Mutations in a helical minibinder against bacterial 3-oxoacyl-[acyl-carrier-protein] reductase

The site on bacterial 3-oxoacyl-[acyl-carrier-protein] reductase posed a mixed chemical problem: a binder had to cover hydrophobic side chains while accommodating the charged and polar loops beside them. All structures and binding outcomes described here were predicted by computation, not measured.

Target sequence: MAWTERVALVTGGSRGIGRAIVQRLAAEGAKVAFVYRSNQAAADALTQELREAGREALALQADVANKAEADQCVEKVLEQWGRIDILVNNAGIIRDGLLATMTEDQWRDVINTNLNSVYNFCHAVLRPMMSARYGRIINMSSVAAHFGNAGQTNYAASKGGVEGFTRCLATEVARRGITVNAVAPGFIETDMTQAVRDAYGAEIKKRIPTRRLGLPEDVANVVAFLADEATSYVTGQIIAVDGGLTLGGI

Starting 65-residue binder: SEAEFYRTLLQVFEKLEELGDVLEDVEEKAKKGKSASKSVEQAQKIMQTIASLLERAEELRKEMQ

Predicted structure:
């Protein structure tokens, strides 16, 4: 495959959308490192799956909010494979609360994990990418952050910050052969959502122009499109992957 | 409103993913013989939030009928 010399690093890669991204990039032939927080069993299972398929994979345990740990992740990937071509910032958390009663930890945890982690990893990969004059940075946002939902000031601030960060960094690094984009998923089916899909799936499908919920693979396909060497003229963009959900207003 | 109904369901989807992350943390701490009491408390709070959001979603669905 055309990506056999490419090296990818994916944060939050052990389950859900992140796992699908890791699998999709490996299927293109890339060597894939992924960062997980605590679920070693899931990380080991994914690594084993990829290696049995003849792929190179590396699982890295780290707190993405910690700059030194992010630096160490990037150093380990460089030691293993000598380059980093693709960075996907997917790790994120939600700690909803009305602002009047939001704790400092609810605020700081979300900003640190969702926004500062993007800084941590982007900062760590830029020198190798600029030296190679090649890079693909894809940051995960959410369509939920585009709405005024009560209780989500921290989440919305973090994802709005990611989107602003994406546009500014794209401008800075474009002449160095690096693109920077964001992906904003809508309703995505995961194992955790089954009961709610049973109760409300018909209503959700009627609202979505494509008449179905997305799969993690739908998101991963767009990430792979943005990561492709041929996709060099798309930069600074926030791309919704929502089946058209937001076109009718929500 | 109809828009609020779908935004509430998006929040439920997101909280369910958060619950999944916390439950994985509980499982990992249990395997290592570490205390999981703070993570269990967090999971309980997330479950309460999901229940409230689902009650809100059902209220909104009925208003749309």
């Amino acid at each position: 495959m055309a990506w056999t010399e490419r090296v990818a690093l994916v944060t939050g890669g052990s389950r859900g959308i992140g796992r699908a991204i890791v699998q999709r990039l490996a299927a293109e032939g890339a060597k894939v490192a992924f960062v997980y927080r605590s679920n070693q069993a899931a990380a080991d299972a994914l690594t084993q799956e990829l290696r049995e398929a003849g792929r190179e994979a590396l699982a890295l345990q780290a707190d993405v909010a910690n700059k030194a740990e992010a630096d160490q992740c990037v150093e380990k990937v460089l030691e293993q494979w000598g380059r980093i071509d693709i960075l996907v910032n997917n790790a994120g958390i939600i700690r909803d609360g009305l602002l009047a009663t939001m704790t400092e930890d609810q605020w700081r945890d979300v900003i640190n994990t969702n926004l500062n982690s993007v800084y941590n990893f982007c900062h760590a990969v830029l020198r190798p990418m600029m030296s190679a004059r090649y890079g693909r940075i894809i940051n995960m946002s959410s369509v939920a952050a585009h709405f005024g939902n009560a209780g989500q000031t921290n989440y919305a601030a973090s994802k709005g910050g990611v989107e602003g960060f994406t546009r500014c960094l794209a401008t800075e690094v474009a002449r160095r052969g690096i693109t920077v984009n964001a992906v904003a998923p809508g309703f995505i089916e995961t194992d955790m959502t089954q009961a709610v899909r049973d109760a409300y799936g018909a209503e959700i499908k009627k609202r979505i122009p494509t008449r179905r919920l997305g799969l993690p693979e739908d998101v991963a396909n767009v990430v792979a499109f943005l990561a492709d060497e041929a996709t060099s003229y798309v930069t600074g963009q926030i791309i919704a992957v929502d089946g058209g959900l937001t076109l009718g207003g929500i | 409103s109809e828009a609020e109904f779908y935004r509430t369901l998006l929040q439920v989807f997101e909280k369910l993913e958060e619950l999944g992350d916390v439950l994985e943390d509980v499982e990992e701490k249990a395997k290592k013989g570490k205390s999981a009491s703070k993570s269990v408390e967090q999971a309980q709070k997330i479950m309460q939030t999901i229940a409230s959001l689902l009650e809100r979603a059902e209220e909104l669905r009925k208003e749309m009928q």

Each candidate was made from the current lead, initially the starting binder. Mutations always refer to the binder, and their contact partners to the target.

L16H+L19F+R61M altered L16, which lay against target M192, T193 and V196; L19, which touched M192; and R61, which met Y200 and formed a salt bridge with E203. Predicted binding was impaired. No reliable pose emerged, but disturbed hydrophobic contacts or the lost charge pair may have contributed.

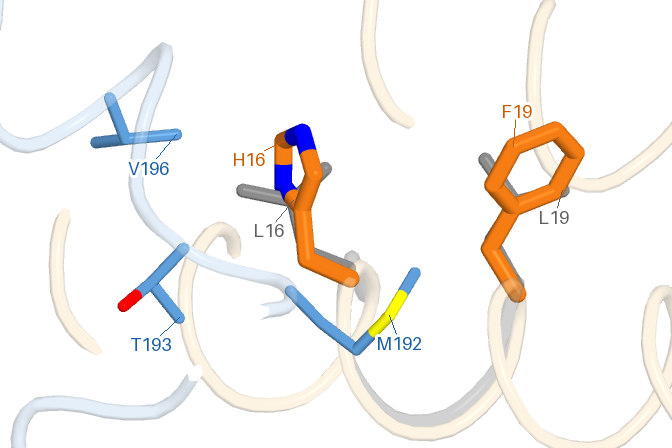
L16H and L19F near target M192, T193 and V196, with old side chains gray, new ones orange and target residues blue. These views use one predicted model apiece and draw its polar contacts as dashes; the description keeps to bonds found in a majority of the models.

Y6F+F13L changed Y6, which touched target R207 and hydrogen-bonded to the E203 backbone, and F13, which sat in a pocket including F187, I188, V196, I204 and L213. With both in place, the binder was predicted to underperform the current lead. Its placement was uncertain; leucine may have underfilled the pocket, or the tyrosine hydroxyl may have mattered.

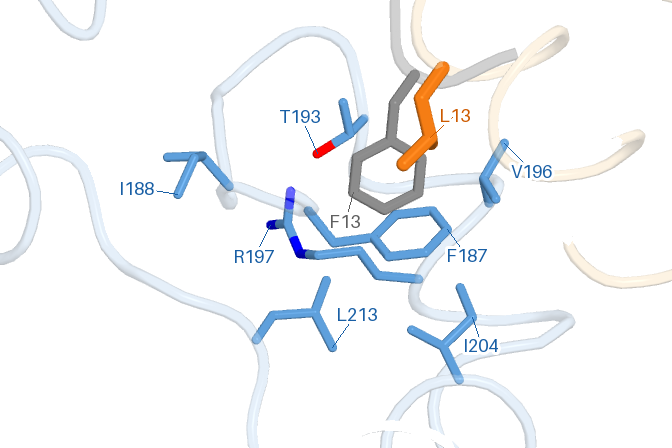
F13L among target F187, I188, V196, I204 and L213.

A57E+R61E replaced A57, which grazed target Y200, and R61, the partner of E203. This variant was expected to associate far less readily than the current lead. It could not be positioned with confidence, plausibly because the new carboxylates turned attraction to E203 into repulsion.

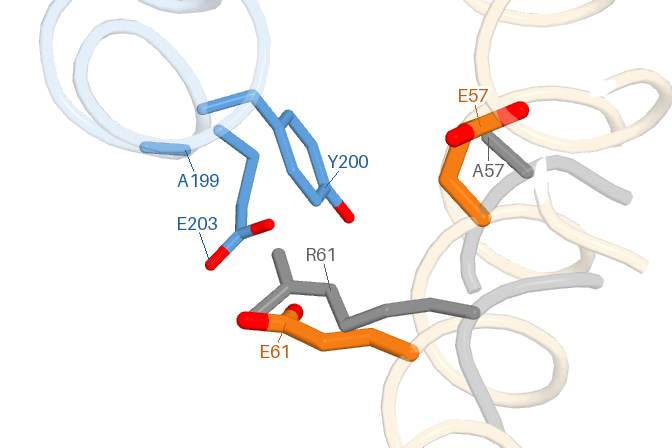
A57E and R61E beside target A199, Y200 and E203.

E17D+E18N shortened E17, which contacted target R15, T190 and M192, and neutralized E18, which paired with R95. The predicted effect on binding was an improvement, and this candidate became the current lead. D17 kept the salt bridge and backbone hydrogen bond to R15, while N18 rested on I94 and bonded to its backbone. Shorter polar groups may have fitted these loops better.

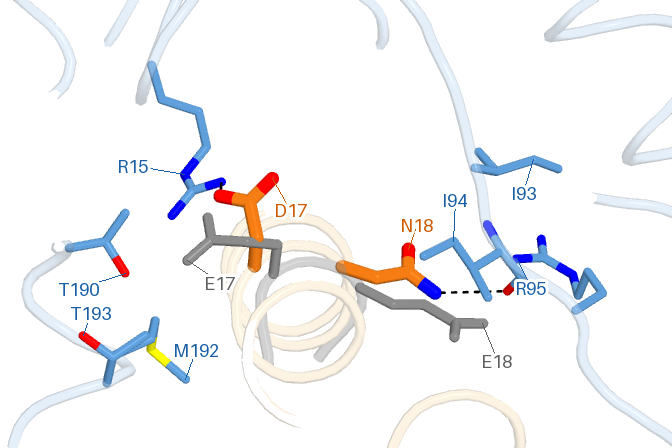
E17D and E18N with target R15, I94, R95 and T190.

E28H+Q42L changed E28, which lay against target N39 and Q40, and Q42, which only brushed R95. Computationally, this binder bound favorably compared with the current lead, and both mutations were kept. H28 contacted S38 and hydrogen-bonded to its backbone, while L42 leaned on R95, perhaps using the arginine's aliphatic stem. Either could have supplied the gain.

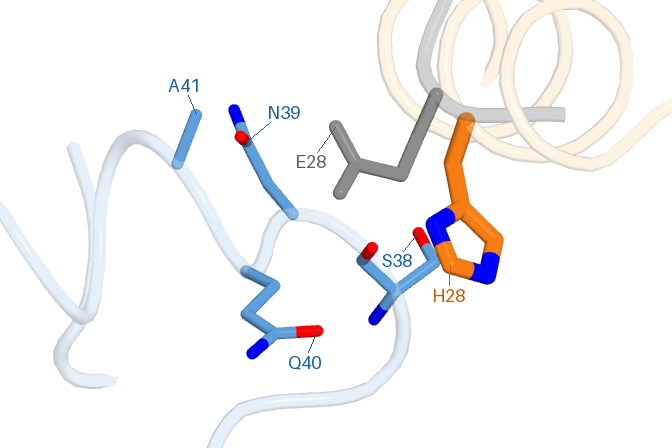
E28H near target S38, N39 and Q40.

R7E+L54K reversed the charge of R7, which rested on target F147 and I250, and introduced a charge at L54, which touched V196. Modelled binding was severely impaired. No dependable complex was obtained, although the cost of placing lysine against a hydrophobic surface offered one possible explanation.

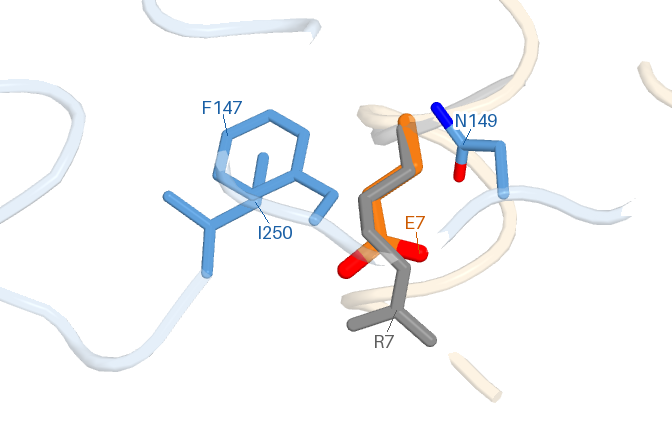
R7E beside target F147, N149 and I250.

D21G+E24D altered two residues that formed salt bridges with target R15; E24 also hydrogen-bonded to N39. With these in place, the binder was predicted to outbind the current lead, which it replaced. D24 retained N39, G21 only skimmed R15 and S38, and both salt bridges disappeared. The contacts did not explain the gain.

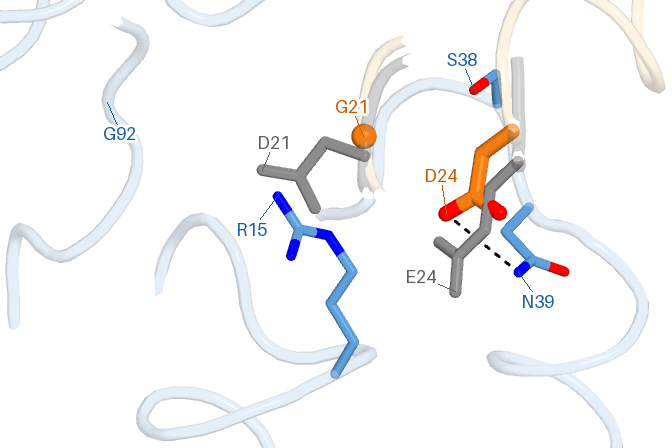
D21G and E24D near target R15, S38 and N39.

F5N+Q11L replaced F5, which lay on target Y200 and E203, and Q11, which touched N149. The variant was expected to associate far less readily than the current lead. L11 added contact with Q152, but N5 lost Y200 and scarcely reached E203, and binder E14 lost its hydrogen bond to Y155. Removal of aromatic packing was a likely contributor.

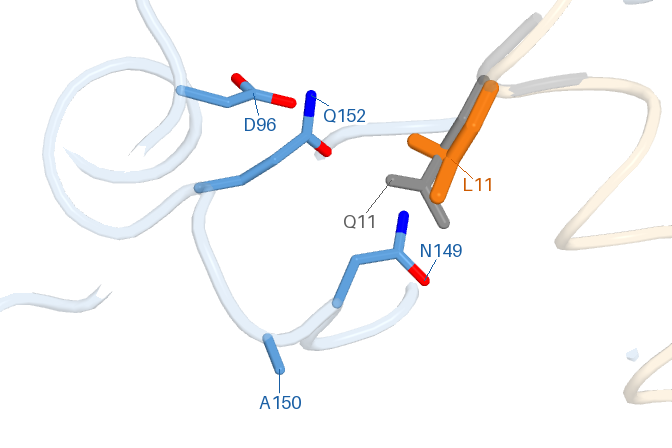
Q11L among target D96, N149 and Q152.

L10F+K15V+L16M changed L10, which touched target A144, F147, G186 and F187; K15, which paired with D96; and L16, then against M192 and T193. The computed effect on binding was an improvement, and all three were carried forward. F10 additionally reached V143, V15 gave up the salt bridge, M16 met V196, and binder Q11 gained a hydrogen bond to D96. The ring may have filled its pocket better, although its effect was not isolated.

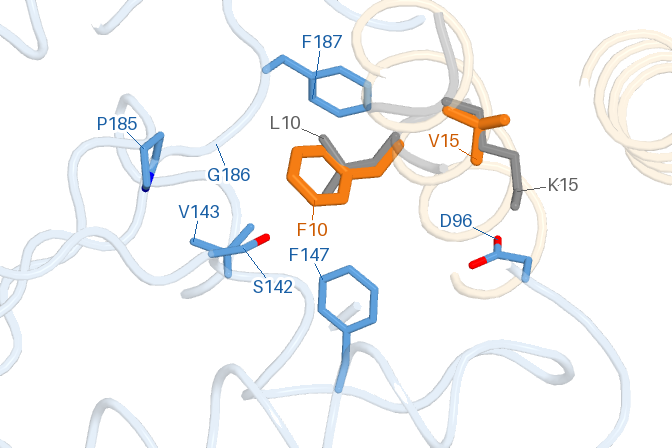
L10F and K15V with target D96, V143, F147 and F187.

F13M+S39T altered the pocket residue F13 and binder S39, which had no persistent target contact. Computationally, this binder bound comparably to the current lead, which was retained. M13 kept F187, T193, V196, R197 and L213 but lost I188 and I204, and T39 remained unengaged. Flexible methionine apparently filled enough of the pocket.

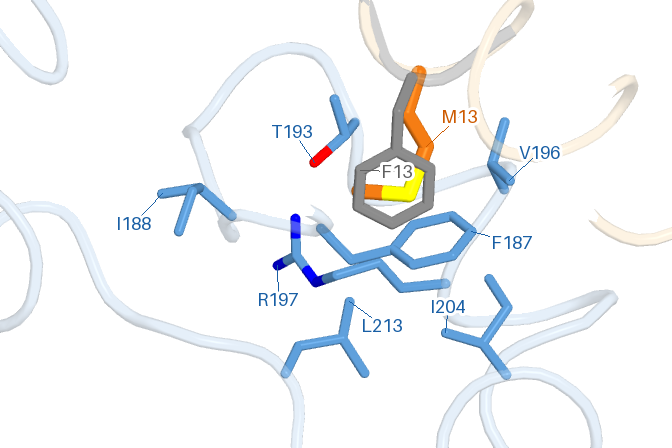
F13M among target F187, I188, V196 and I204.

F10L+G21D reverted F10, in the pocket by target F147 and F187, and G21, whose backbone by then hydrogen-bonded to R37. Predicted binding was impaired. L10 lacked the F147 contact, while D21 regained its salt bridge with R15. That charge pair seemed a poor exchange for the ring, the glycine or both.

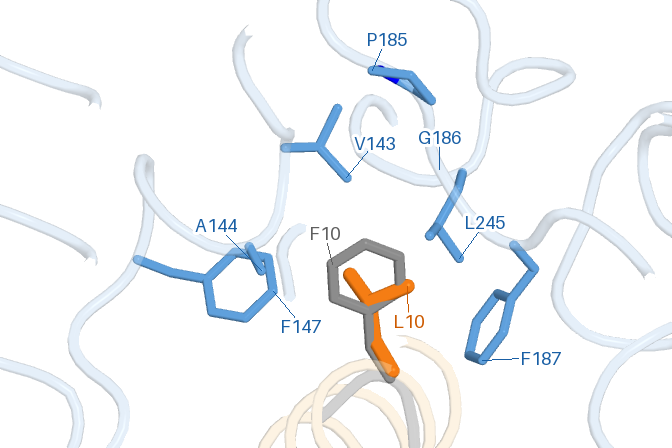
F10L near target V143, A144, F147 and F187.

F13M+K45R changed F13, seated against target F187 and its neighbors, and binder K45, which lacked a stable partner. With these in place, the binder was predicted to match the current lead and was not adopted. M13 again lost I188 and I204, apparently at little cost, and R45 formed no lasting contact.

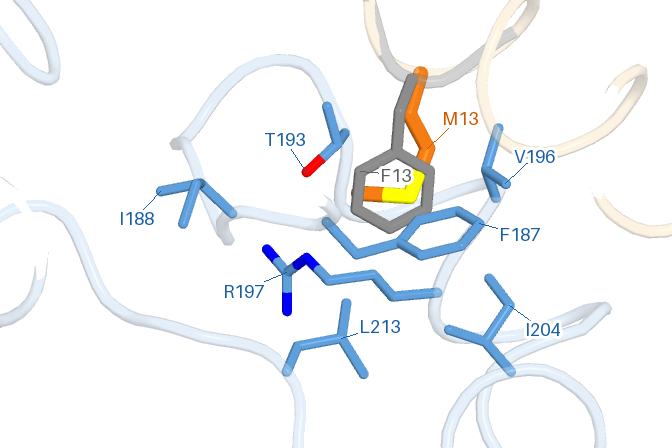
F13M with target F187, T193, R197 and L213.

D17E+N18D altered D17, which engaged target R15 and T190, and N18, which contacted I93, I94 and R95. The variant was expected to associate as readily as the current lead, which stayed. E17 added M192, while D18 kept the I94 backbone bond and formed a salt bridge with R95. This suggested that a short side chain at binder position 18 mattered more than its charge.

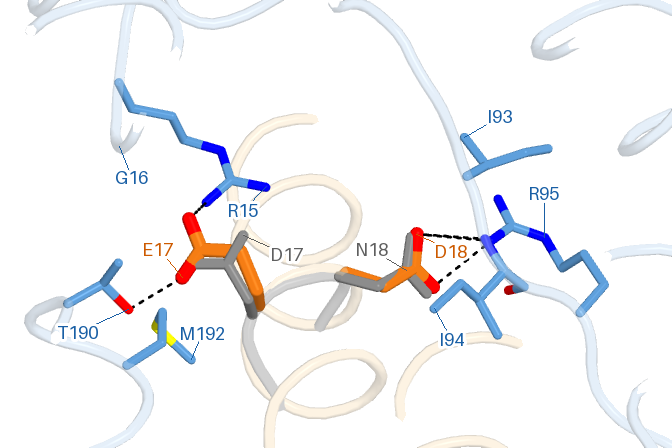
D17E and N18D near target R15, I94, R95 and M192.

F13M+M47R replaced F13, in the pocket containing target I188 and I204, and binder M47, which had no regular target contact. The predicted effect on binding was neutral, and neither mutation was kept. M13 held the pocket except for those isoleucines, and R47 found no partner, again suggesting that methionine was an adequate substitute for the ring.

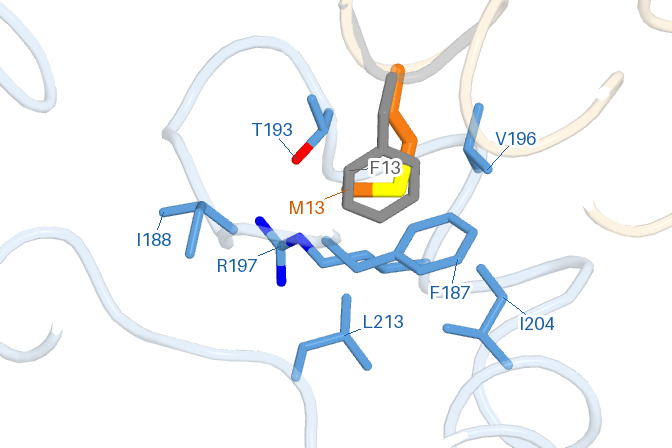
F13M beside target I188, V196, I204 and L213.

R7I+F10H changed R7, which touched target F147 and I250 and made a backbone hydrogen bond to N149, and F10, which contacted V143, A144, F147, G186 and F187. Computationally, this binder bound unfavorably compared with the current lead. I7 kept the same neighbors without the hydrogen bond, and H10 bonded to the G186 backbone but lost F147. A polar ring may have suited this hydrophobic pocket poorly.

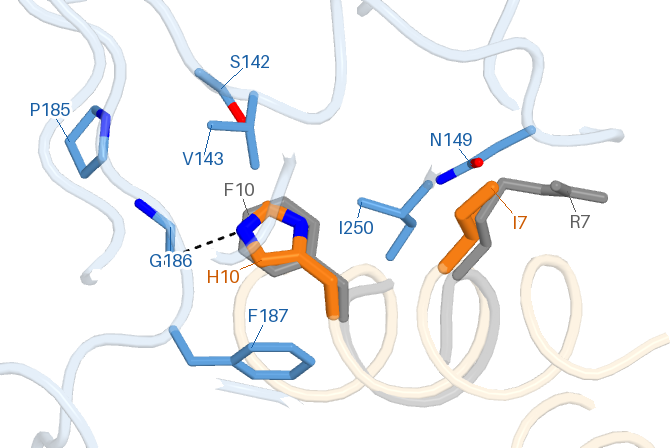
R7I and F10H with target V143, N149, G186 and I250.

F5V+F10I replaced the rings lying against target Y200 and E203 and in the V143 pocket, respectively. Modelled binding was impaired. V5 made no sustained contact, and I10 retained only F147 and F187. The smaller, beta-branched side chains probably lacked the necessary reach.

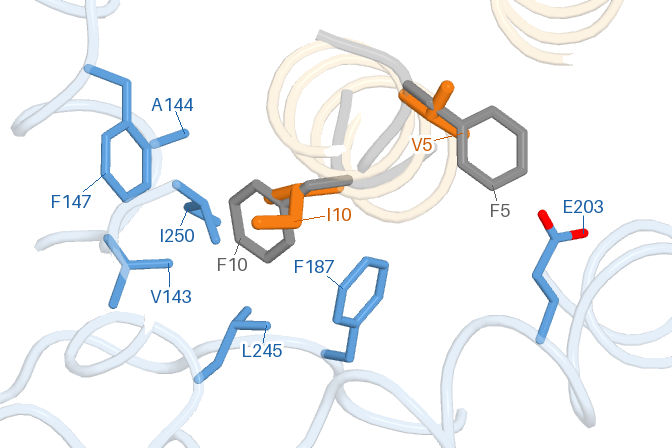
F5V and F10I near target V143, F147, F187 and E203.

The best design overall carried L10F+K15V+L16M+E17D+E18N+D21G+E24D+E28H+Q42L. It had a confidently modelled interface and was predicted to bind far better than the starting binder.

Final sequence: SEAEFYRTLFQVFEVMDNLGGVLDDVEHKAKKGKSASKSVELAQKIMQTIASLLERAEELRKEMQ

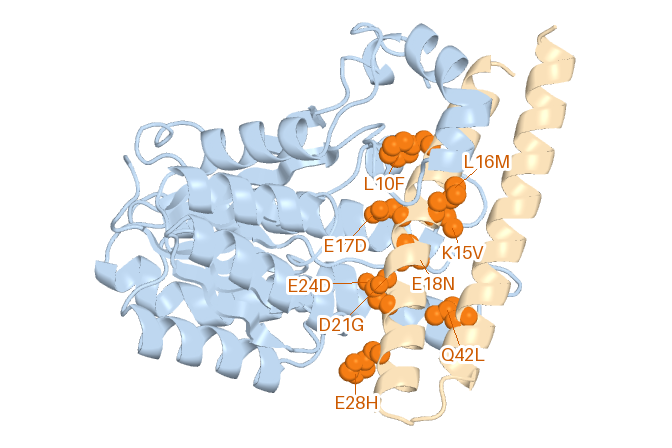
The final complex, with the target pale blue, the binder pale orange and side chains that differ from the start as orange spheres.

Overall, the predictions favored large hydrophobic residues along the binder's first helix: F5 against target Y200, F10 between V143, F147 and F187, and phenylalanine or methionine at position 13. Around them, they favored binder Y6 bonding to target E203, E14 to S142 and Y155, an acid at position 17 facing R15, and asparagine or aspartate at 18 against I94. Binder G21, D24 and H28 suited the target loop from R37 to N39, while on the second helix L42 met R95, L54 met Y200, and R61 paired with E203. Because mutations came in groups, individual preferences remained inferences. The predictions disfavored candidates with smaller or polar residues at binder positions 5 and 10, leucine at 13 together with loss of the Y6 hydroxyl, L16H+L19F+R61M, R7E+L54K, or added acids facing target E203.